# Design review: a minibinder for a Paenibacillus condensation domain-containing protein

## The starting design and its interface

The starting design is a 63-residue minibinder that lays four strands against a condensation domain-containing protein from Paenibacillus. The target sequence may represent a single domain of that protein.

Target: MEPESGAYFQQASFDQKGSFDVEIFRKSLDVLTQRHEALRTNFHMFETGHSQEPLQIVFRRKDSDLSFQDIREMQEAEQQAYIQAFKQEDQARGFNLGTDALMRVQVLQTHEETYHLVWSFHHIVMDGWCLSLVTGEVFGTYFALLEQKQPELAAITPYGQYIEWLERQDERA

Starting binder: HLFYLFKIPMELDDGGELKKVIISFYLDEEGYLIVKEITIDEEGNITRFEVKFNQKFDLPYNQ

Folding the sequences together gives this model.
Amino acid sequence: MEPESGAYFQQASFDQKGSFDVEIFRKSLDVLTQRHEALRTNFHMFETGHSQEPLQIVFRRKDSDLSFQDIREMQEAEQQAYIQAFKQEDQARGFNLGTDALMRVQVLQTHEETYHLVWSFHHIVMDGWCLSLVTGEVFGTYFALLEQKQPELAAITPYGQYIEWLERQDERA
Amino acid sequence: HLFYLFKIPMELDDGGELKKVIISFYLDEEGYLIVKEITIDEEGNITRFEVKFNQKFDLPYNQ
Repeated sequence: MEPESGAYFQQASFDQKGSFDVEIFRKSLDVLTQRHEALRTNFHMFETGHSQEPLQIVFRRKDSDLSFQDIREMQEAEQQAYIQAFKQEDQARGFNLGTDALMRVQVLQTHEETYHLVWSFHHIVMDGWCLSLVTGEVFGTYFALLEQKQPELAAITPYGQYIEWLERQDERA
Repeated sequence: HLFYLFKIPMELDDGGELKKVIISFYLDEEGYLIVKEITIDEEGNITRFEVKFNQKFDLPYNQ
């Protein structure tokens, strides 16, 4: 029996209203992927004699997994049913740790200036991360690219970590 | 004083547990990006987190 098959699958969904440049968003996801090894990592079970050993493979480069569908021709009730079925199928598919990108974004255009995003990831990618860090890097990079700037986003150490550093210096005194 | 940009109310399915997440984007007075997260689980527990990024922006973004 699989360990709780849904326990490692996380799916966020939301509407992005206003203009949205899908190709610049793809570039932003690519930037995120190049910065974070977890997004370029796959896992294989390698058999050694009578046991299996996990093998982690980190790729130097890996394309982000972004898909786009235009569903504006569907009526609103059809769109909602389609989106719900889409999310259920995405969850049922899950991730193949050996072959899949362990984060994917699926964009469904519902109106001229409304896009529904389904953002799925394996929990192993999010270990040590949070949604604000990931979305901040992705949307921050997206906005930097829209301004035609080089994206250089990095999280600045929170004030609490600075205070902790000062306390360690006092212990040495 | 933070300059509000936009927010993303998300539906998060976390291994079968449904959570409401709000990610809010701001610029501080110097133009640095600040991102705040509020998560409300099915039991009503609230978790808050905040990240500041080392990138300045000159223009407000559409909401």

All structures and binding changes here come from computational prediction, with no laboratory measurement.

The binder's first strand pairs with a target strand: binder E11, D13 and the adjoining loop residue G15 form backbone hydrogen bonds with target S13, Q11 and F9. Binder I8 and M10 rest against target F14. The second and third strands cover the helix around target L131, S132 and F139, while the fourth strand and following loop extend from target C130 to F143, A144 and beyond.

Each trial modifies the best design so far, called the baseline.

## The sheet over the target helix

Trial 1 is V35Y. With this substitution in place, the binder is predicted to bind far worse than the baseline. On the third strand, V35 touches target S132, and tyrosine also reaches T135 and G136. Although contacts appear elsewhere, binder V21 and I23 lose target L131, and binder F25 loses T135. The larger ring may prop the sheet away from the helix.

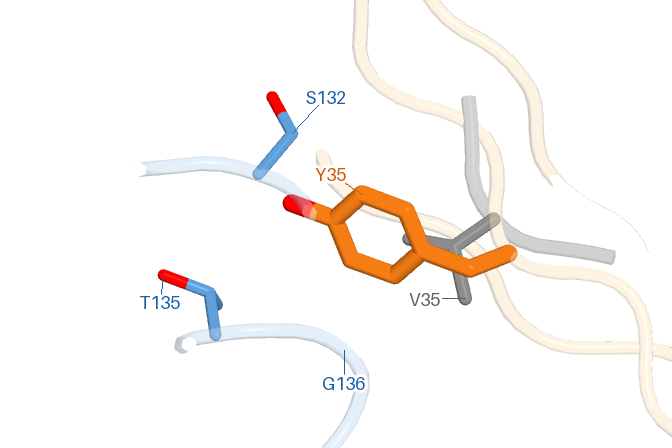
V35Y beside target S132, T135 and G136, with the old side chain gray, the new one orange and target residues blue. Here and below, any dashes link polar atoms that lie close in one sampled model; a bond that most other predictions lack is treated as absent in the text.

Trial 2 is F25Q. Carrying it, the binder is expected to bind far worse than the baseline. On the second strand, F25 lies against target T135, G136 and F139, where the glycine's lack of a side chain probably leaves room for a flat ring. The variant cannot be placed reliably, so loss of that aromatic packing is an inferred cause.

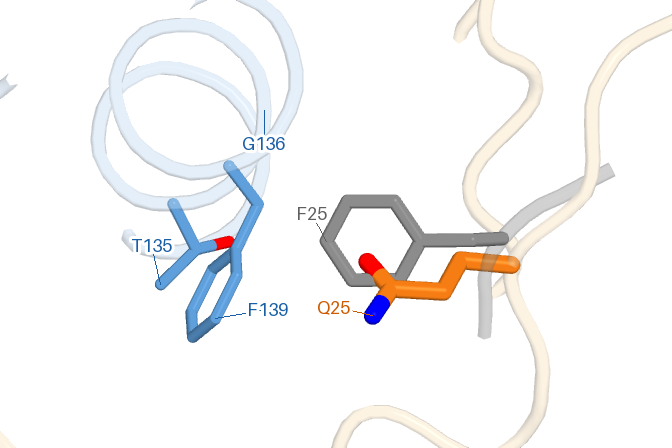
F25Q laid onto the earlier design's pose, with target T135, G136 and F139.

When F49V goes into the binder in trial 3, predicted affinity falls steeply. F49, on the fourth strand, sits against target C130, and the variant has no dependable bound arrangement. Short, beta-branched valine may fit this spot poorly, but there are no new contacts to confirm it.

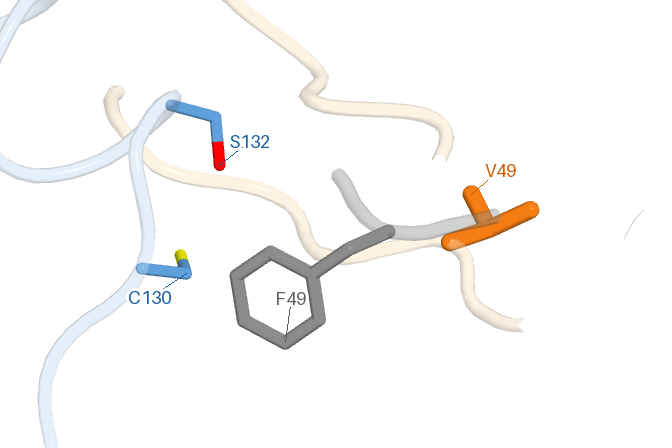
F49V overlaid on the earlier design's pose, near target C130 and S132.

With F25E in trial 4, the modelled association deteriorates sharply. Where this variant sits is uncertain. Glutamate would replace the ring over target T135, G136 and F139 with a charge that has no obvious partner, which is likely to be costly to bury.

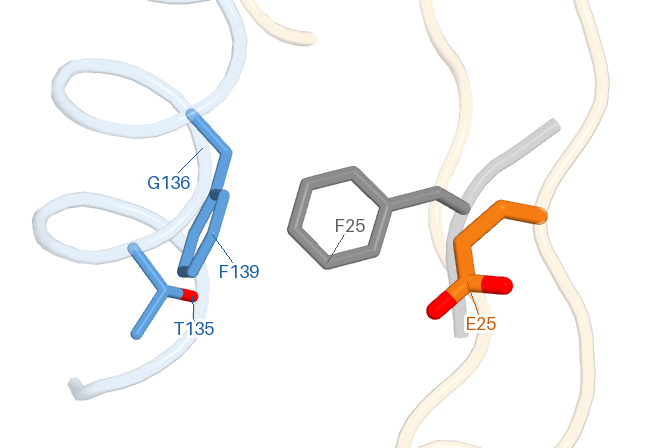
F25E laid onto the earlier design's pose, beside target T135, G136 and F139.

## The paired strand and the start of the helix

Introduced into the baseline in trial 5, P9Y produces a predicted gain in binding and is carried forward. Both proline and tyrosine only graze target S13 and F14, so direct contacts do not explain the gain. Proline lacks a backbone NH and restricts strand geometry, and replacing it may steady the first strand, which pairs with the target.

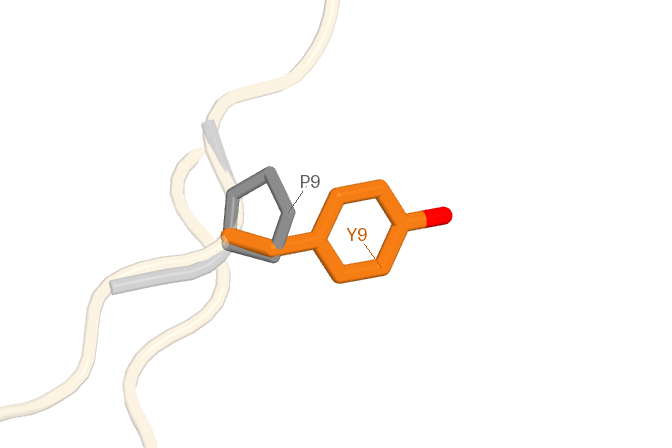
P9Y, with no target residue close enough to be drawn.

Given E37Y, the trial 6 variant is expected to fall far short of the baseline in binding. E37, on the third strand, contacts target L131 and hydrogen-bonds to the side chain and backbone of S132. Tyrosine bonds to the backbone of S132 and G136, but the binder shifts, separating its G15 from target F9, D14 from Q10 and V21 from L131. Accommodating the ring seems to disturb the wider interface.

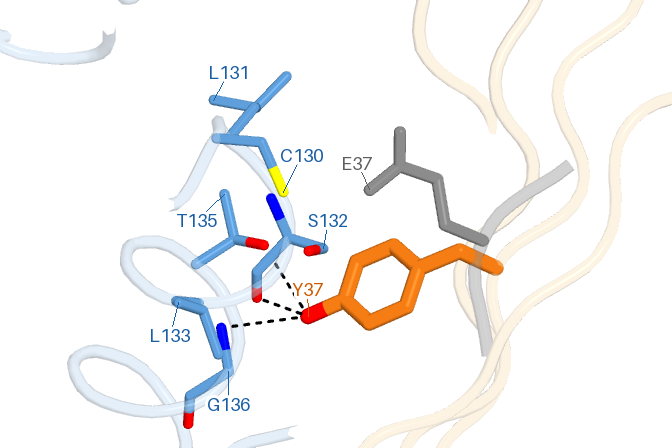
E37Y with target L131, S132, T135 and G136 among the residues drawn.

## The edge strands and their loops

Trial 7 combines G15D and F49N. With both in place, predicted binding is about the same, and the baseline stands. Binder D15 keeps the backbone bond to target F9, touches A7 and bonds to the backbone of target Y8. N49 retains target C130 but gives up Y159 and Y162, which F49 reaches in this baseline. Position 49 can therefore do without a ring here, though the substitutions may offset each other.

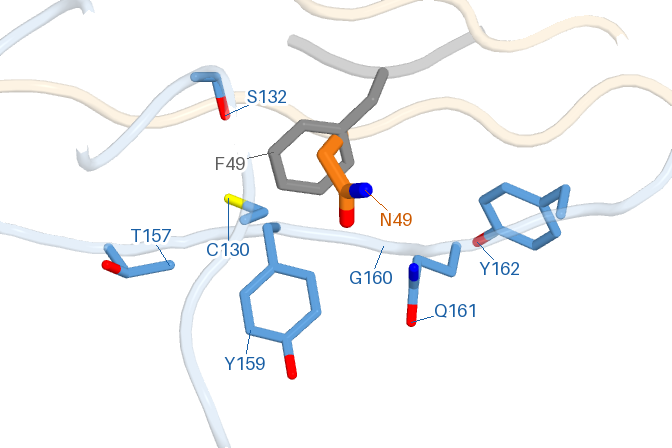
F49N near target C130, S132, Y159 and Y162.

Carrying R48Y and E50D in trial 8, the binder is predicted to bind much like the baseline, and neither is kept. These fourth-strand residues originally just brush target Y162 and T157, respectively, and their replacements make no consistent target contact. Both positions appear peripheral.

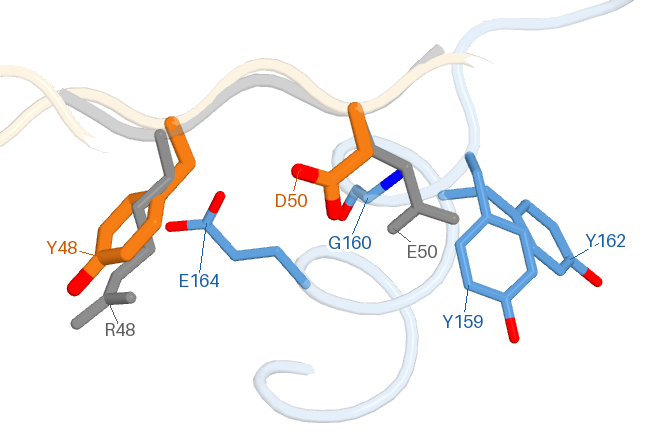
R48Y and E50D with target Y159, G160, Y162 and E164.

When E11Y and Q55R go into the binder in trial 9, computed affinity roughly holds, leaving the baseline unchanged. Y11 preserves the backbone bond to target S13. In the loop, Q55 bonds to the backbone of target E152, whereas R55 forms a salt bridge with E137 close to the positively charged target R35. The binder shifts, and its K52 releases target I156. The new attraction may be balanced by repulsion and lost contacts.

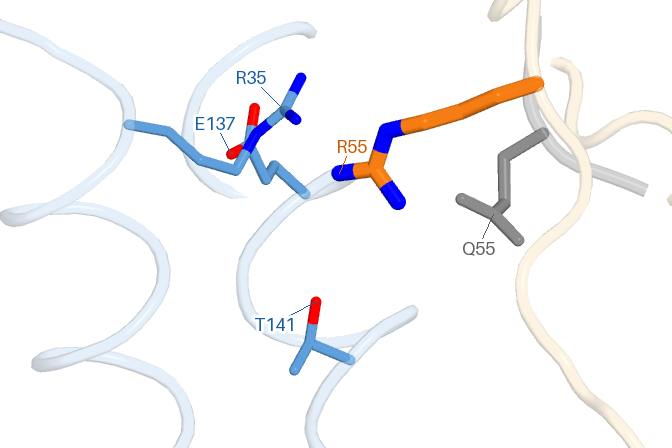
Q55R with target R35, E137 and T141, the old binder laid onto the new pose.

With F49L and D58W in trial 10, the modelled association seems to hold, and the pair is set aside. L49 still meets target C130 but misses Y159 and Y162. Loop residue D58 has a salt bridge to target K149, which W58 exchanges for glancing contact with F143 and A144. The binder moves, and its E11 gains a salt bridge to target K87, possibly compensating.

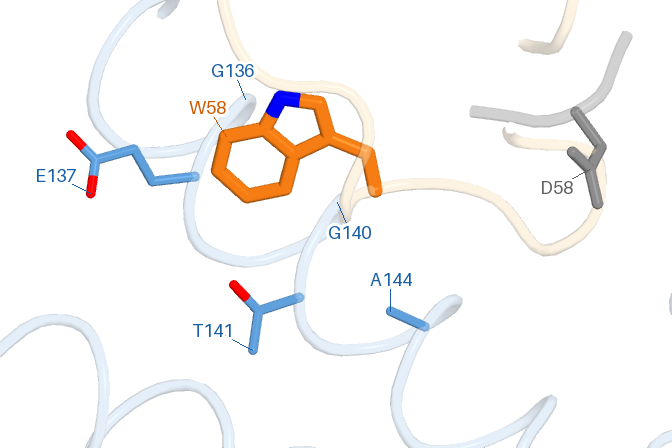
D58W near target E137, G140 and A144, with the old binder overlaid on the new pose.

## The middle of the helix

Introduced into the baseline in trial 11, L33V produces a predicted loss in binding. On the third strand, L33 lightly touches target G136, G140 and L153, while the shorter valine has no persistent contact. Binder K52 also loses target I156, and binder F53 loses L153. Leucine may support the surrounding packing, although those same contacts disappear in trial 10 without a net penalty.

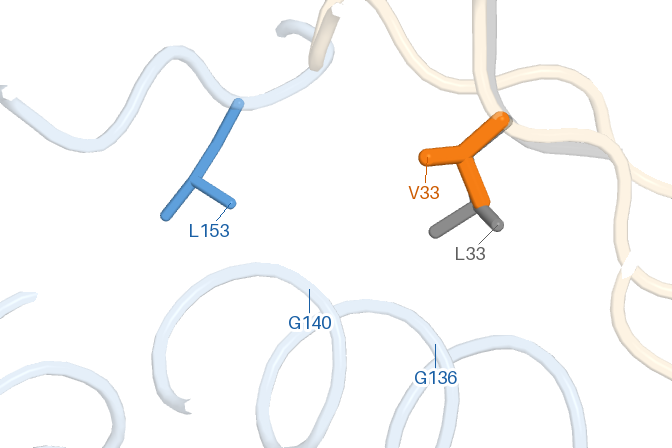
L33V with target G136, G140 and L153.

Given G15A and F25Y, the trial 12 variant is expected to fall short of the baseline in binding. A15 keeps the backbone bond to target F9 and adds contact with A7. Y25 stays against target T135 and F139 and hydrogen-bonds to T135, but leaves G136. The hydroxyl may unseat the ring, which would fit the earlier sensitivity of position 25, but neither substitution is tested alone.

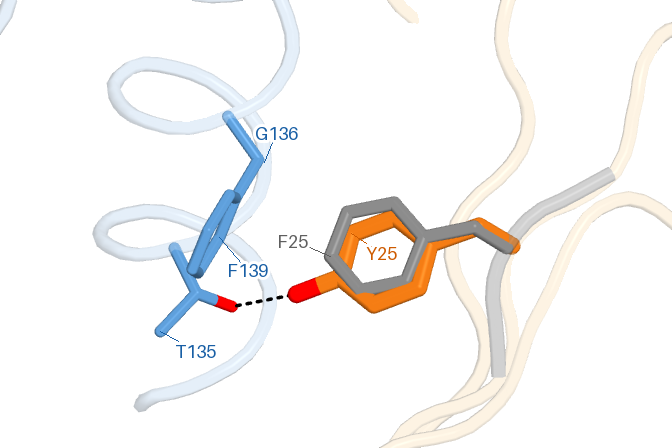
F25Y beside target T135, G136 and F139.

## Backbone pairing and nearby side chains

Trial 13 is E11D. With it in place, the binder is predicted to bind about as well as the baseline, which stays. Aspartate makes the same backbone hydrogen bond to target S13 as glutamate, an interaction that should depend little on side-chain length.

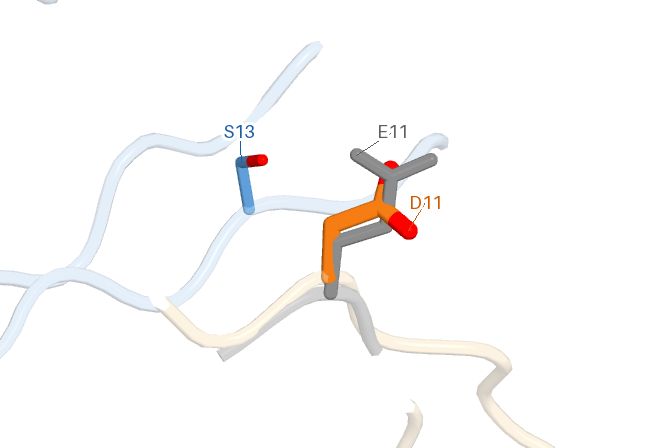
E11D next to target S13.

Carrying N54P in trial 14, the binder is expected to bind like the baseline and does not replace it. Loop residue N54 shares a backbone hydrogen bond with target A154 and touches I156. Proline loses that bond but rests against E152, L153 and I156, while binder K52 loses its pairing with I156. This edge seems able to exchange hydrogen bonds for packing.

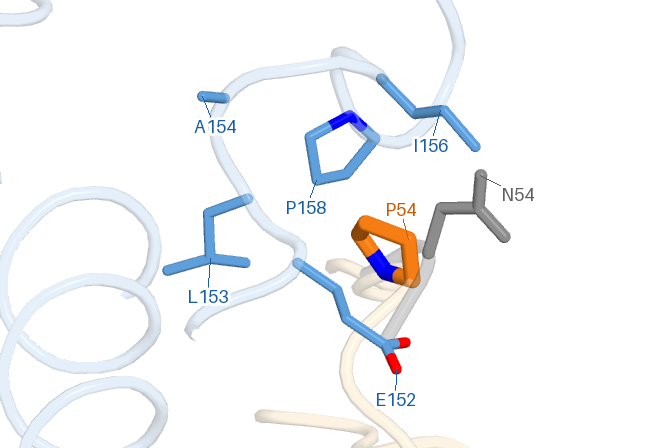
N54P with target E152, L153, A154, I156 and P158.

When K52R goes into the binder in trial 15, predicted affinity is about level, so lysine stays. Arginine preserves the positive charge on the fourth strand and the packing against target I156, but the backbone bond to I156 disappears. That bond again looks dispensable.

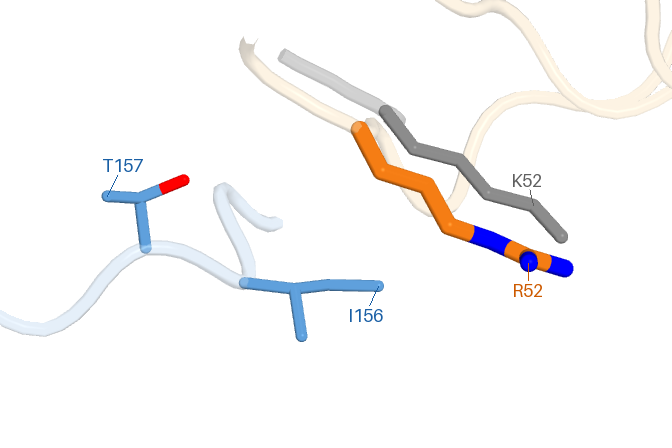
K52R beside target I156 and T157.

## The helix face and the neighbouring strand

With E37L and Q55L in trial 16, the modelled association deteriorates. L37 still contacts target L131 and S132 but cannot supply glutamate's hydrogen bonds. L55 lies against target G140 and L153 and gives up the bond to the E152 backbone. Lost bonding to S132 is a plausible cause, since trial 9 tolerates losing the E152 bond, but the effects are not separated.

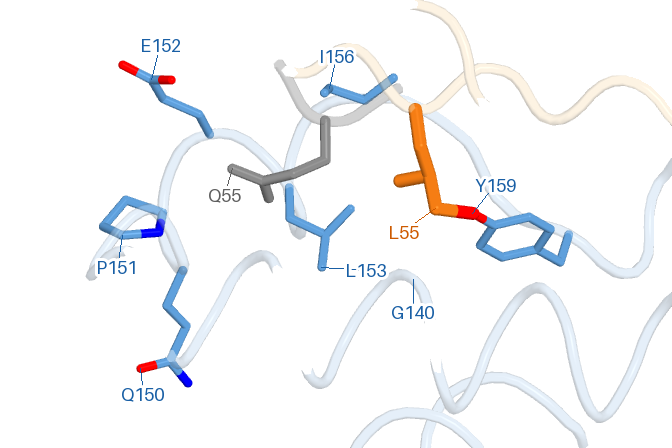
Q55L near target G140, E152 and L153.

Introduced into the baseline in trial 17, I8Y and N54P produce a predicted gain in binding, and both are carried forward. Binder Y8 keeps isoleucine's contacts with target F14 and F139 and adds packing and a hydrogen bond with Q16. P54 loses the bond to target A154 and here has no stable target contact. Elsewhere, binder E11 gains a salt bridge to target K87, and binder L12 reaches L131.

Because N54P alone changes little on the same baseline, I8Y is the likelier source of the gain. Tyrosine seems suited to this mixed surface, offering a ring to the phenylalanines and a hydroxyl to the glutamine.

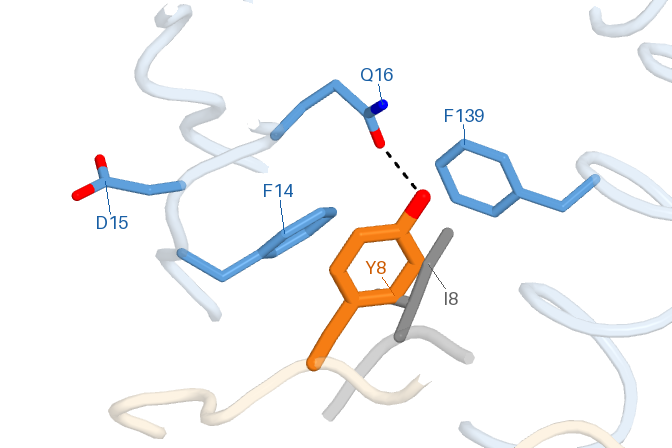
I8Y with target F14, D15, Q16 and F139.

Given E11L and L33W, the trial 18 variant is expected to roughly equal the baseline in binding, and it is not adopted. L11 keeps the backbone bond to target S13 but forfeits the K87 salt bridge. Where L33 only skims the helix, W33 bonds to the backbone of target G136 and covers F139, G140 and F143, while binder F25 loses G136. Gains and losses may cancel.

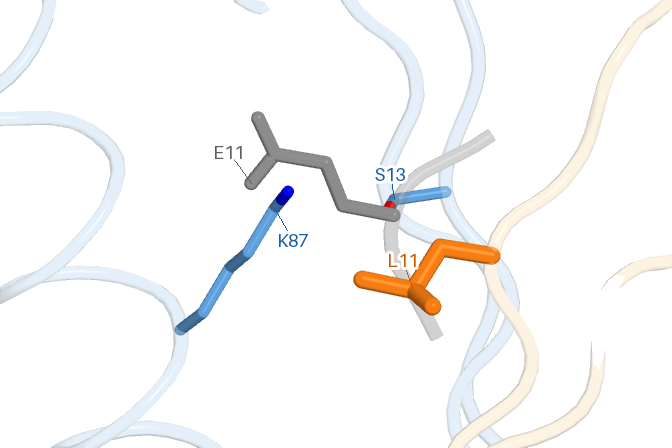
E11L beside target S13 and K87.

Trial 19 is E11H. With it in place, predicted binding is about the same, and glutamate stays. Histidine maintains the backbone bond to target S13 without the salt bridge to K87, while binder D58 gains one with target K149. The K87 interaction appears optional.

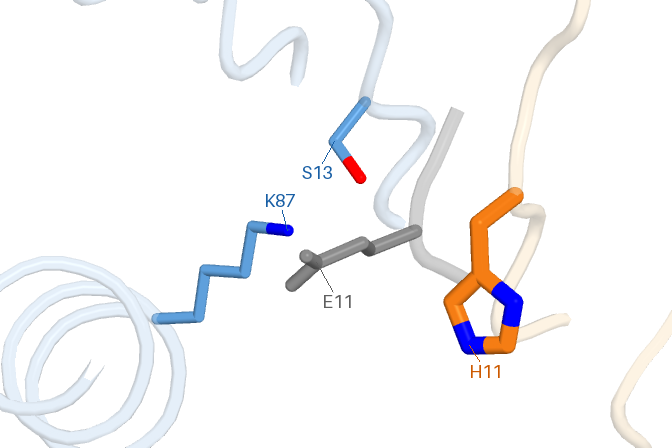
E11H beside target S13 and K87.

## The whole interface

The best design is that of trial 17, carrying I8Y, P9Y and N54P. It is predicted to bind far better than the starting design, and its interface is modelled with confidence.

Final binder: HLFYLFKYYMELDDGGELKKVIISFYLDEEGYLIVKEITIDEEGNITRFEVKFPQKFDLPYNQ

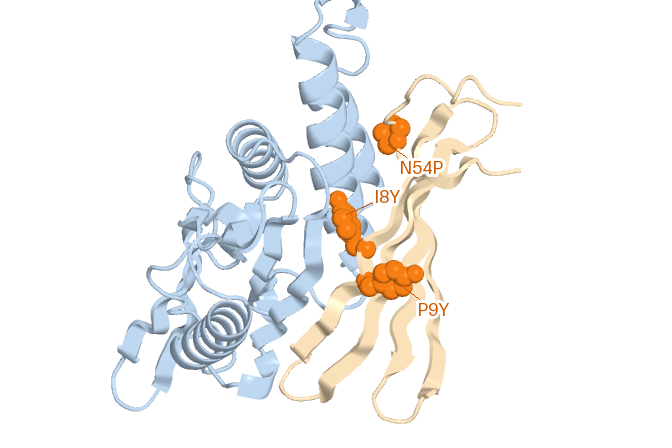
The final complex, with the target pale blue, the binder pale orange and the side chains from I8Y, P9Y and N54P as orange spheres.

The predictions favor a binder whose first strand and loop pair with target F9, Q11 and S13 through the backbone of positions 15, 13 and 11. The side chain at 11 can vary widely. Tyrosine is preferred to proline at binder position 9, and tyrosine at 8 appears to suit target F14, Q16 and F139.

Over the helix, they favor phenylalanine at binder position 25, compact valine at 35, and glutamate at 37 to hydrogen-bond with target S132. Binder V21, I23, V51, F53 and F57 provide further hydrophobic cover, though no trial varies them. Position 33 accepts leucine or, in a paired substitution, tryptophan, while 48, 50, 52, 54 and 58 look permissive in the combinations tried.

The predictions argue against glutamine or glutamate at binder position 25, tyrosine at 35 or 37, and valine at 33 or 49. Above all, they disfavor added bulk that makes local contacts while pulling the binder's second strand away from target L131.